Client: An arginine on a strand of my target, small nuclear ribonucleoprotein E, meets my nanobody through both its side chain and its backbone. What does the site around it want from a binder?

Target sequence: MSGRQQRVMVQPINVIFRHLQQKSKAIIWLYDNVEMRIHGRIIGFDEFMNVVVDEAEEVYAKDSKPRRSVGRILLKGDNITLIQPAQ

Starting nanobody: EVQLVESGGGVVQPGGSLRLSCAASGFTFRIVMMYWYRQAAGIERELIASIFNTGFPYYVDSVKGRFTISRDNSENTMYLQMNSLRAEDTGLYYCAADKPSSPGSGVLDEYWGQGTLVTVSS

Predicted structure:
Amino acid sequence: MSGRQQRVMVQPINVIFRHLQQKSKAIIWLYDNVEMRIHGRIIGFDEFMNVVVDEAEEVYAKDSKPRRSVGRILLKGDNITLIQPAQ
Amino acid sequence: EVQLVESGGGVVQPGGSLRLSCAASGFTFRIVMMYWYRQAAGIERELIASIFNTGFPYYVDSVKGRFTISRDNSENTMYLQMNSLRAEDTGLYYCAADKPSSPGSGVLDEYWGQGTLVTVSS
Repeated sequence: MSGRQQRVMVQPINVIFRHLQQKSKAIIWLYDNVEMRIHGRIIGFDEFMNVVVDEAEEVYAKDSKPRRSVGRILLKGDNITLIQPAQ
Repeated sequence: EVQLVESGGGVVQPGGSLRLSCAASGFTFRIVMMYWYRQAAGIERELIASIFNTGFPYYVDSVKGRFTISRDNSENTMYLQMNSLRAEDTGLYYCAADKPSSPGSGVLDEYWGQGTLVTVSS
């Protein structure tokens, strides 16, 4: 990977959240950190795509670092590139 | 210190209505995210609705269309209007709040009330 995160269109959060509430944790990709993703349960969001993630973990690409539990965190919508279900 | 106090629980028949309140103190209410959870016997506590500091609400499918979450920042109070109640809505209802651990931090400290009991029975 280059040192830059590839930008993708952020999907409407309400569509993604509806699919995730029934099943599993989400994987959240960040604009500012291509090496790390947040795994956790989305428990709240607003119309600006700010989200609260519960049971959050920092998960690093290629196992470059151990996972780190960070509890409950707020992610700002402008730092989120993609939200996907963890299958 | 931070306190969350639920009220409004009680016994109602199926199809009835209840309005829960959560009075908050000890923090700046308008900037925190607030939640309602419920816990039925033998089941883990489950999120049922959330409301962001902007007033934006979210509901799980099982209560959507029947429950309405709201907040009154002038009264430091969150509400849950519960309509068309069903037996499966029976449980202990908890108010919860997320407060930033420090200014500008993305890390949140969780605060919980003690719960108010809702019983829906014939």

Consultant: Every structure and every shift in binding here comes from computation, not measurement. Numbering runs sequentially along each chain, without an antibody scheme. Each trial makes one swap in the parent, meaning the best design so far.

Client: What does Phe56Glu do, in the nanobody's CDR2?

Consultant: Predicted binding is far weaker. The parent's ring rests against target Phe45, Asp46 and Glu47, whereas the glutamate variant cannot be placed reliably. Losing that broad contact is a likely cause, and an acid beside two target acids may add repulsion.

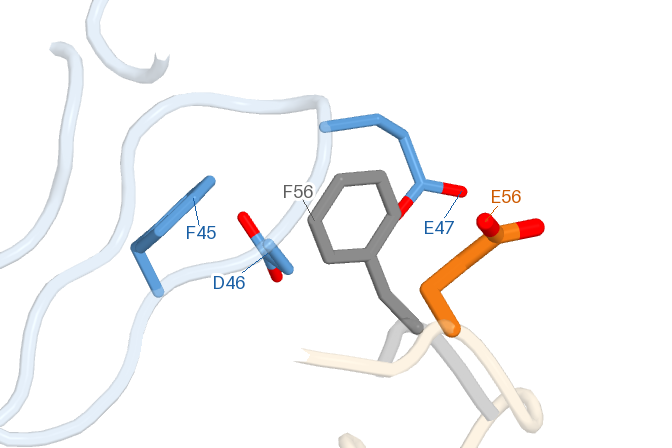
Phe56Glu overlaid on the parent's pose, with the old side chain gray, the new one orange, and target Phe45, Asp46 and Glu47 blue. Dashes in these pictures mark polar contacts in a single prediction; the text goes by what most predictions agree on, which may be fewer bonds.

Client: And Phe52Asn, in the same loop?

Consultant: That swap is computed to be strongly unfavorable. Binder Phe52 spreads over a target patch that includes Gly44, Phe45, Asp46, Val52 and Leu74. With asparagine, no dependable binding arrangement emerges. Its amide may fit poorly here, though one replacement cannot show that the ring is needed.

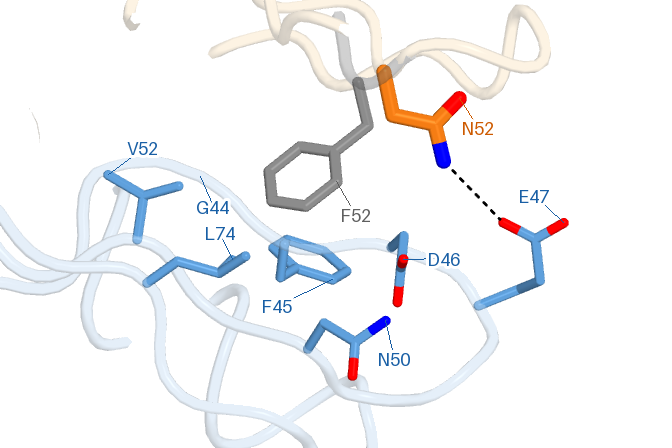
Phe52Asn among target residues including Phe45, Asp46, Val52 and Leu74.

Client: How does Phe29Ser fare, in CDR1?

Consultant: Predicted binding is stronger, and this becomes the parent. Neither side chain keeps in contact with the target. Elsewhere, binder Val32 now meets target Leu74 and binder Met33 meets target Gly44, while binder Leu47, Phe52 and Tyr58 lose touch with target Ile43, Val51 and Phe45, respectively. The benefit seems indirect, perhaps through how CDR1 settles.

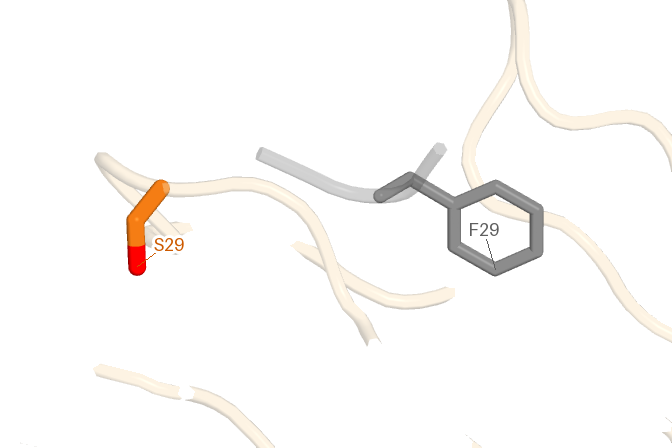
Phe29Ser with the old binder overlaid on the new pose, and no target residue near enough to draw.

Client: What about Gly106Leu, in CDR3?

Consultant: Predicted binding is about the same, so glycine stays. Both residues form a backbone hydrogen bond with the backbone of target Leu74. Leucine also leans on that residue, but the extra contact brings no evident benefit.

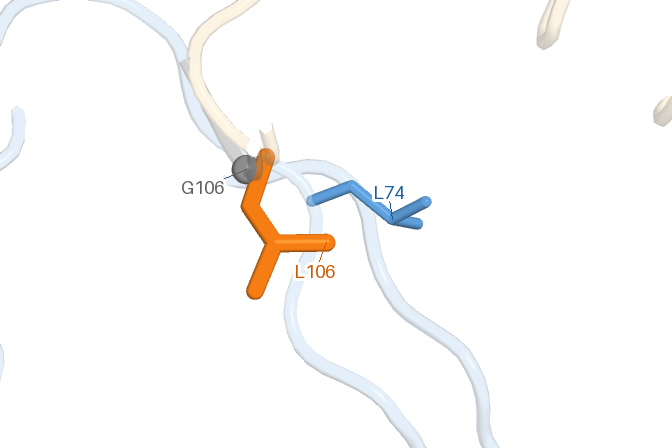
Gly106Leu beside target Leu74.

Client: Does Met33Leu in CDR1 change anything?

Consultant: It is computed to be roughly neutral, and the parent keeps methionine. Methionine touches target Gly44 and Val52, while leucine reaches only Val52. Either hydrophobic side chain appears adequate for this patch.

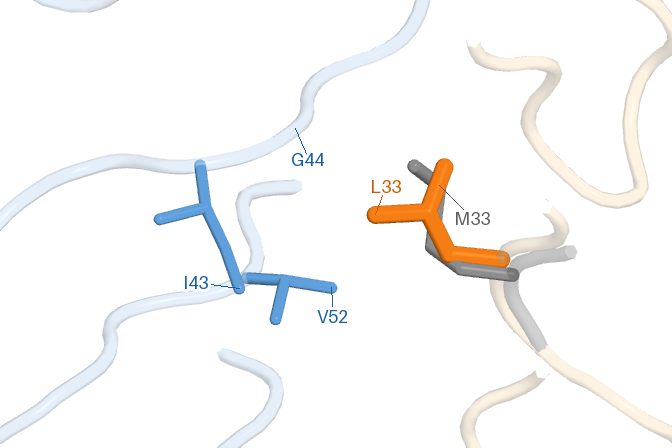
Met33Leu with target Ile43, Gly44 and Val52.

Client: What happens with Val107Gly, in CDR3?

Consultant: Predicted binding is weaker. Valine only grazes target Val70, Arg72 and Ile73. Glycine loses the brush with Val70, and binder Phe52 loses contact with target Gly44. With so little direct contact at stake, I suspect that glycine's flexibility loosens a stretch that pairs with the target's backbone.

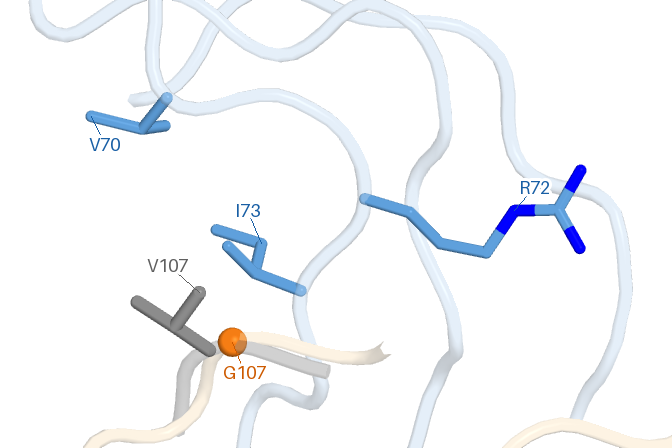
Val107Gly near target Val70, Arg72 and Ile73.

Client: And Val107Ile at that position?

Consultant: There is little change in predicted binding, and the parent stands. Isoleucine skims target Val70, Arg72 and Ile73 just as valine does. Both branch close to the backbone, so they probably support a similar loop shape.

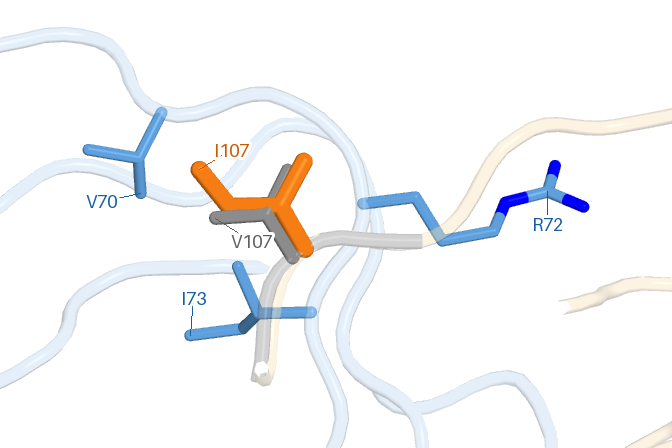
Val107Ile alongside target Val70, Arg72 and Ile73.

Client: How does the trial of Tyr35Asn in CDR1 go?

Consultant: It is computed to be highly unfavorable. Tyrosine lies against target Ile43, while asparagine makes no lasting contact, presumably being too short and polar for that hydrophobic side chain. New contacts from binder Met33 to target Ile43 and binder Tyr58 to target Phe45 do not compensate.

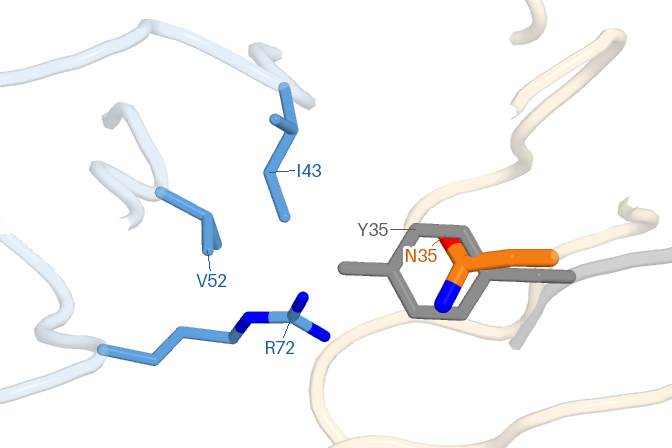
Tyr35Asn with target Ile43, Val52 and Arg72.

Client: Back in CDR2, what does Phe56Lys do?

Consultant: Predicted binding is much weaker. The ring's contacts with target Phe45, Asp46 and Glu47 give way to an uncertain placement of the nanobody. Lysine might seem suited to those acids, but both charges fare badly here, which suggests that the ring's flat, nonpolar surface is what matters.

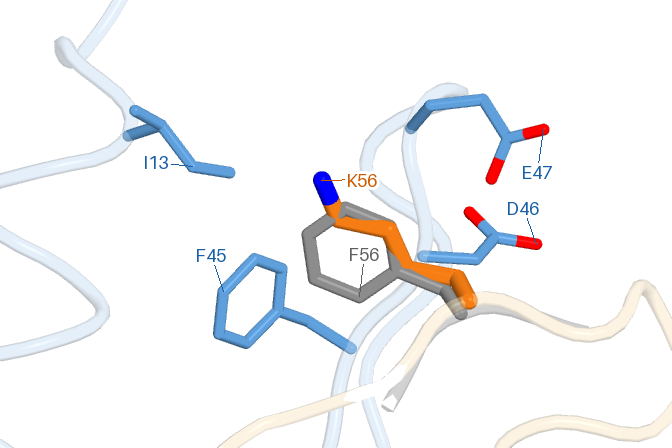
Phe56Lys near target Ile13, Phe45, Asp46 and Glu47.

Client: And Phe52Ser?

Consultant: This swap is computed to be favorable, and it joins Ser29 in the parent. Serine keeps only target Asp46 from the ring's wide footprint. Binder Met33 and Tyr58 both gain contact with target Phe45, although binder Glu110 comes near the similarly charged target Asp54. A very small residue may let its neighbors settle closer in a way asparagine does not. The asparagine trial has a different parent, however, so the comparison is imperfect.

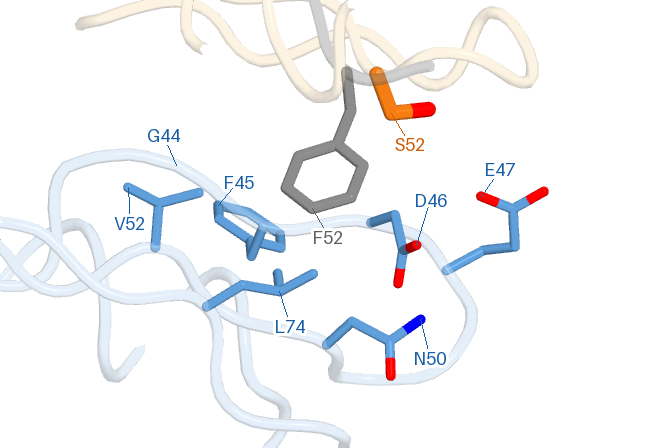
Phe52Ser among target residues including Gly44, Phe45, Asp46 and Val52.

Client: What comes of Val107Gln, in CDR3?

Consultant: Predicted binding holds about level, so valine remains. Glutamine replaces valine's glancing contacts with a hydrogen bond to the backbone of target Val70. That bond may do little more than replace one with water.

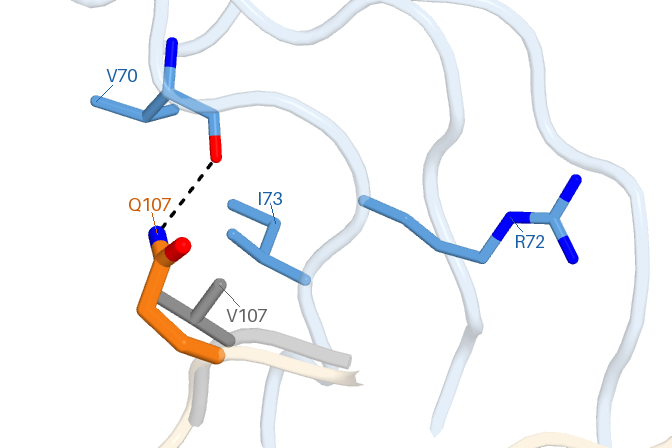
Val107Gln with target Val70, Arg72 and Ile73.

Client: And Gly106Ser next door?

Consultant: It is computed to make little difference and is not carried forward. The backbone hydrogen bond to target Leu74 persists, as it does with leucine. This position seems to work through its main chain.

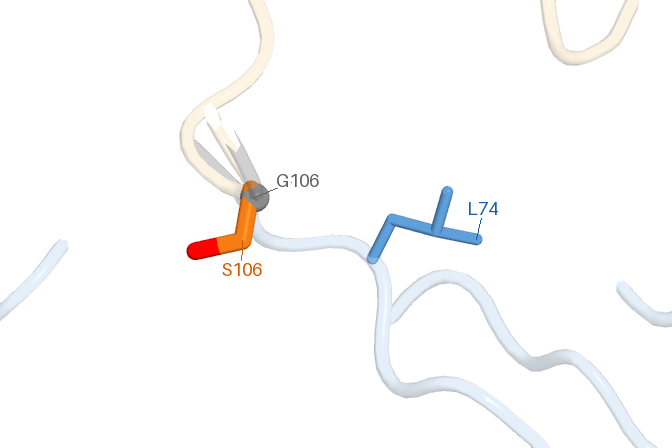
Gly106Ser next to target Leu74.

Client: What about Leu108Thr, further along CDR3?

Consultant: Predicted binding becomes far weaker. Leucine nestles among target Val52, Arg72, Ile73 and Leu74, and its backbone hydrogen-bonds to that of Arg72. The threonine variant has no trustworthy placement. A shorter, more polar side chain probably cannot fill this largely hydrophobic spot.

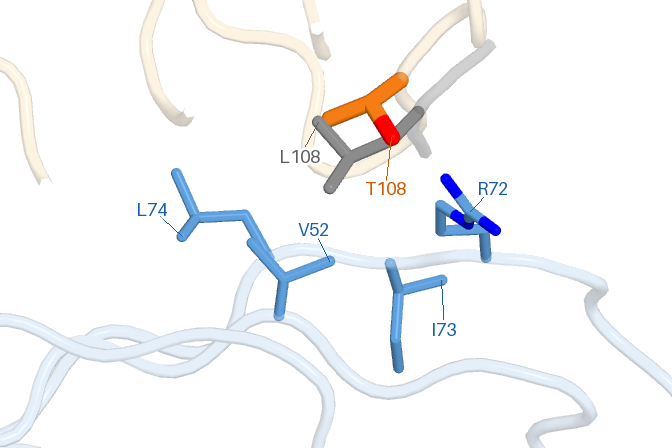
Leu108Thr amid target Val52, Arg72, Ile73 and Leu74.

Client: How does Met33Arg do, in CDR1?

Consultant: The swap is computed to be very unfavorable. In this parent, methionine rests on target Gly44 and Phe45, but with arginine the complex is too uncertain to assign contacts. Since leucine is tolerated in an earlier parent, the likely trouble is burying a large, charged group.

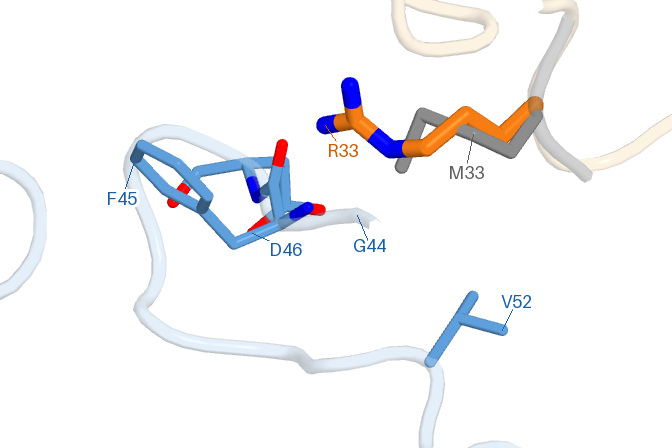
Met33Arg overlaid on the parent's pose, with target Gly44, Phe45, Asp46 and Val52.

Client: And an arginine in CDR3, Val107Arg?

Consultant: Predicted binding is essentially unchanged, and so the parent stays. Where valine only brushes target Val70, arginine lies against it and hydrogen-bonds to its backbone. As with glutamine, added contact here appears to count for little.

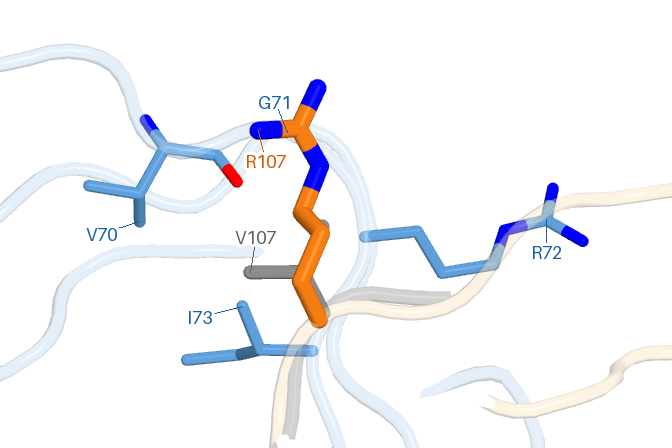
Val107Arg beside target Val70, Gly71, Arg72 and Ile73.

Client: What does Pro100Arg do in that loop?

Consultant: Predicted binding is stronger, making this the new parent. Proline has no consistent target contact, and arginine sits near target Lys76, a pairing of like charges that would ordinarily repel. Binder Asp98 gains packing against target Arg72, while binder Val32 loses target Leu74. These contacts do not clearly explain the gain, though removing proline may let the loop adjust.

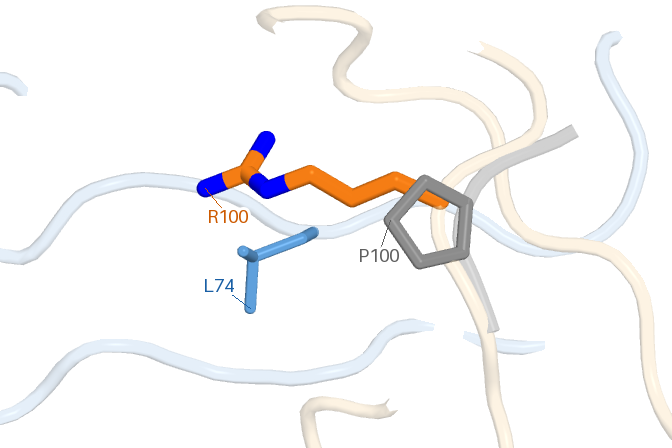
Pro100Arg with target Leu74.

Client: How about Leu108Asp?

Consultant: It is computed to be strongly unfavorable. Leucine's fit against target Val52, Arg72, Ile73 and Leu74 is replaced by no convincing arrangement at all. Aspartate could in principle pair with the arginine, but together with the threonine trial, this points to a need for hydrophobic bulk.

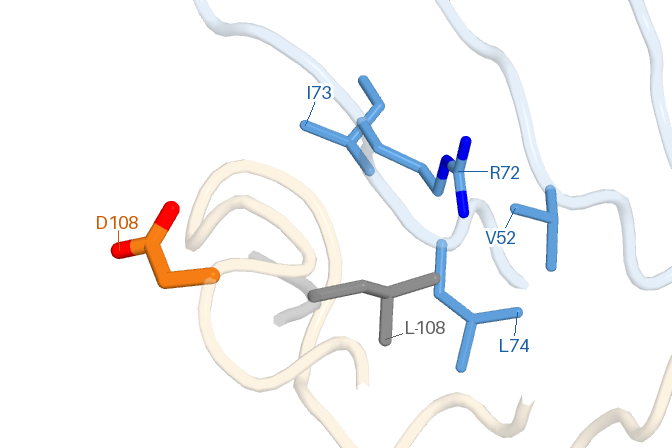
Leu108Asp among target Val52, Arg72, Ile73 and Leu74.

Client: And Asp98Leu, also in CDR3?

Consultant: Predicted binding is much weaker. Aspartate both touches target Arg72 and forms a salt bridge with it. Leucine touches target Arg72 and Val52 but cannot pair with a charge. Binder Tyr35 gains a hydrogen bond to the backbone of target Ile43, binder Met33 loses target Phe45, and binder Glu110 is no longer close to target Asp54. The missing salt bridge is the likeliest cause of the drop.

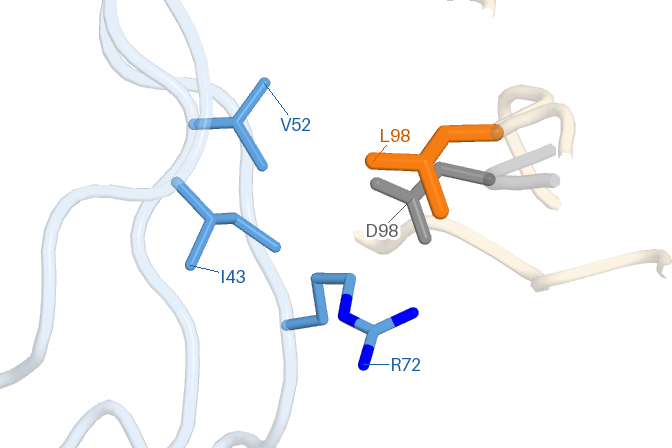
Asp98Leu with target Ile43, Val52 and Arg72.

Client: Which design comes out best overall?

Consultant: The one carrying Phe29Ser, Phe52Ser and Pro100Arg. Its predicted binding is far stronger than the starting nanobody's, with moderate confidence in the modelled interface.

Final nanobody: EVQLVESGGGVVQPGGSLRLSCAASGFTSRIVMMYWYRQAAGIERELIASISNTGFPYYVDSVKGRFTISRDNSENTMYLQMNSLRAEDTGLYYCAADKRSSPGSGVLDEYWGQGTLVTVSS

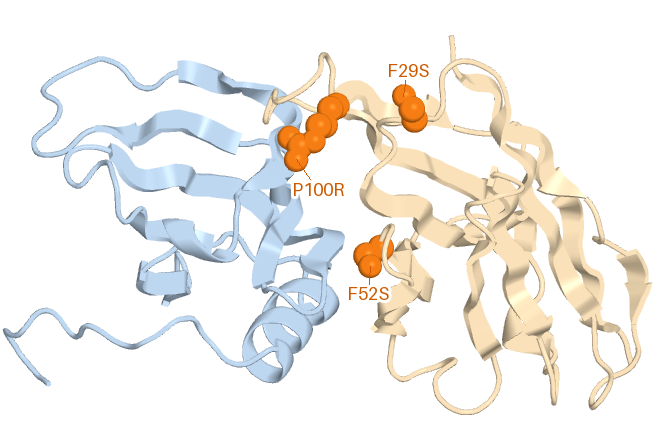
The whole final complex, with the target pale blue, the binder pale orange, and the side chains from Phe29Ser, Phe52Ser and Pro100Arg as orange spheres.

Client: So what does this target want from a binder?

Consultant: Around target Arg72, the predictions favor a CDR3 that combines charge pairing, backbone pairing and hydrophobic packing. Binder Asp98 and Glu110 form salt bridges with that arginine, binder Gly106 and Leu108 hydrogen-bond to the backbone of its strand, and the leucine side chain sits against target Val52, Ile73 and Leu74.

Along the target strand bearing Ile43 and Phe45, they favor aromatic rings at binder positions 35 and 56, a hydrophobic residue at 33 and a small serine at 52. Binder Tyr58 also covers target Phe17, Leu20 and Phe45, while binder Thr54 and Asp61 hydrogen-bond to target Glu47 and Gln21, respectively. No trial tests those three binder residues or Glu110. Binder Ser29 and Arg100 are favored too, apparently for indirect reasons, and extra contacts at 106 and 107 offer little.

In the binder, the predictions argue against charge at 56, arginine at 33, asparagine at 35 or 52, glycine at 107, small polar residues at 108, and trading the acid at 98 for a hydrophobic side chain.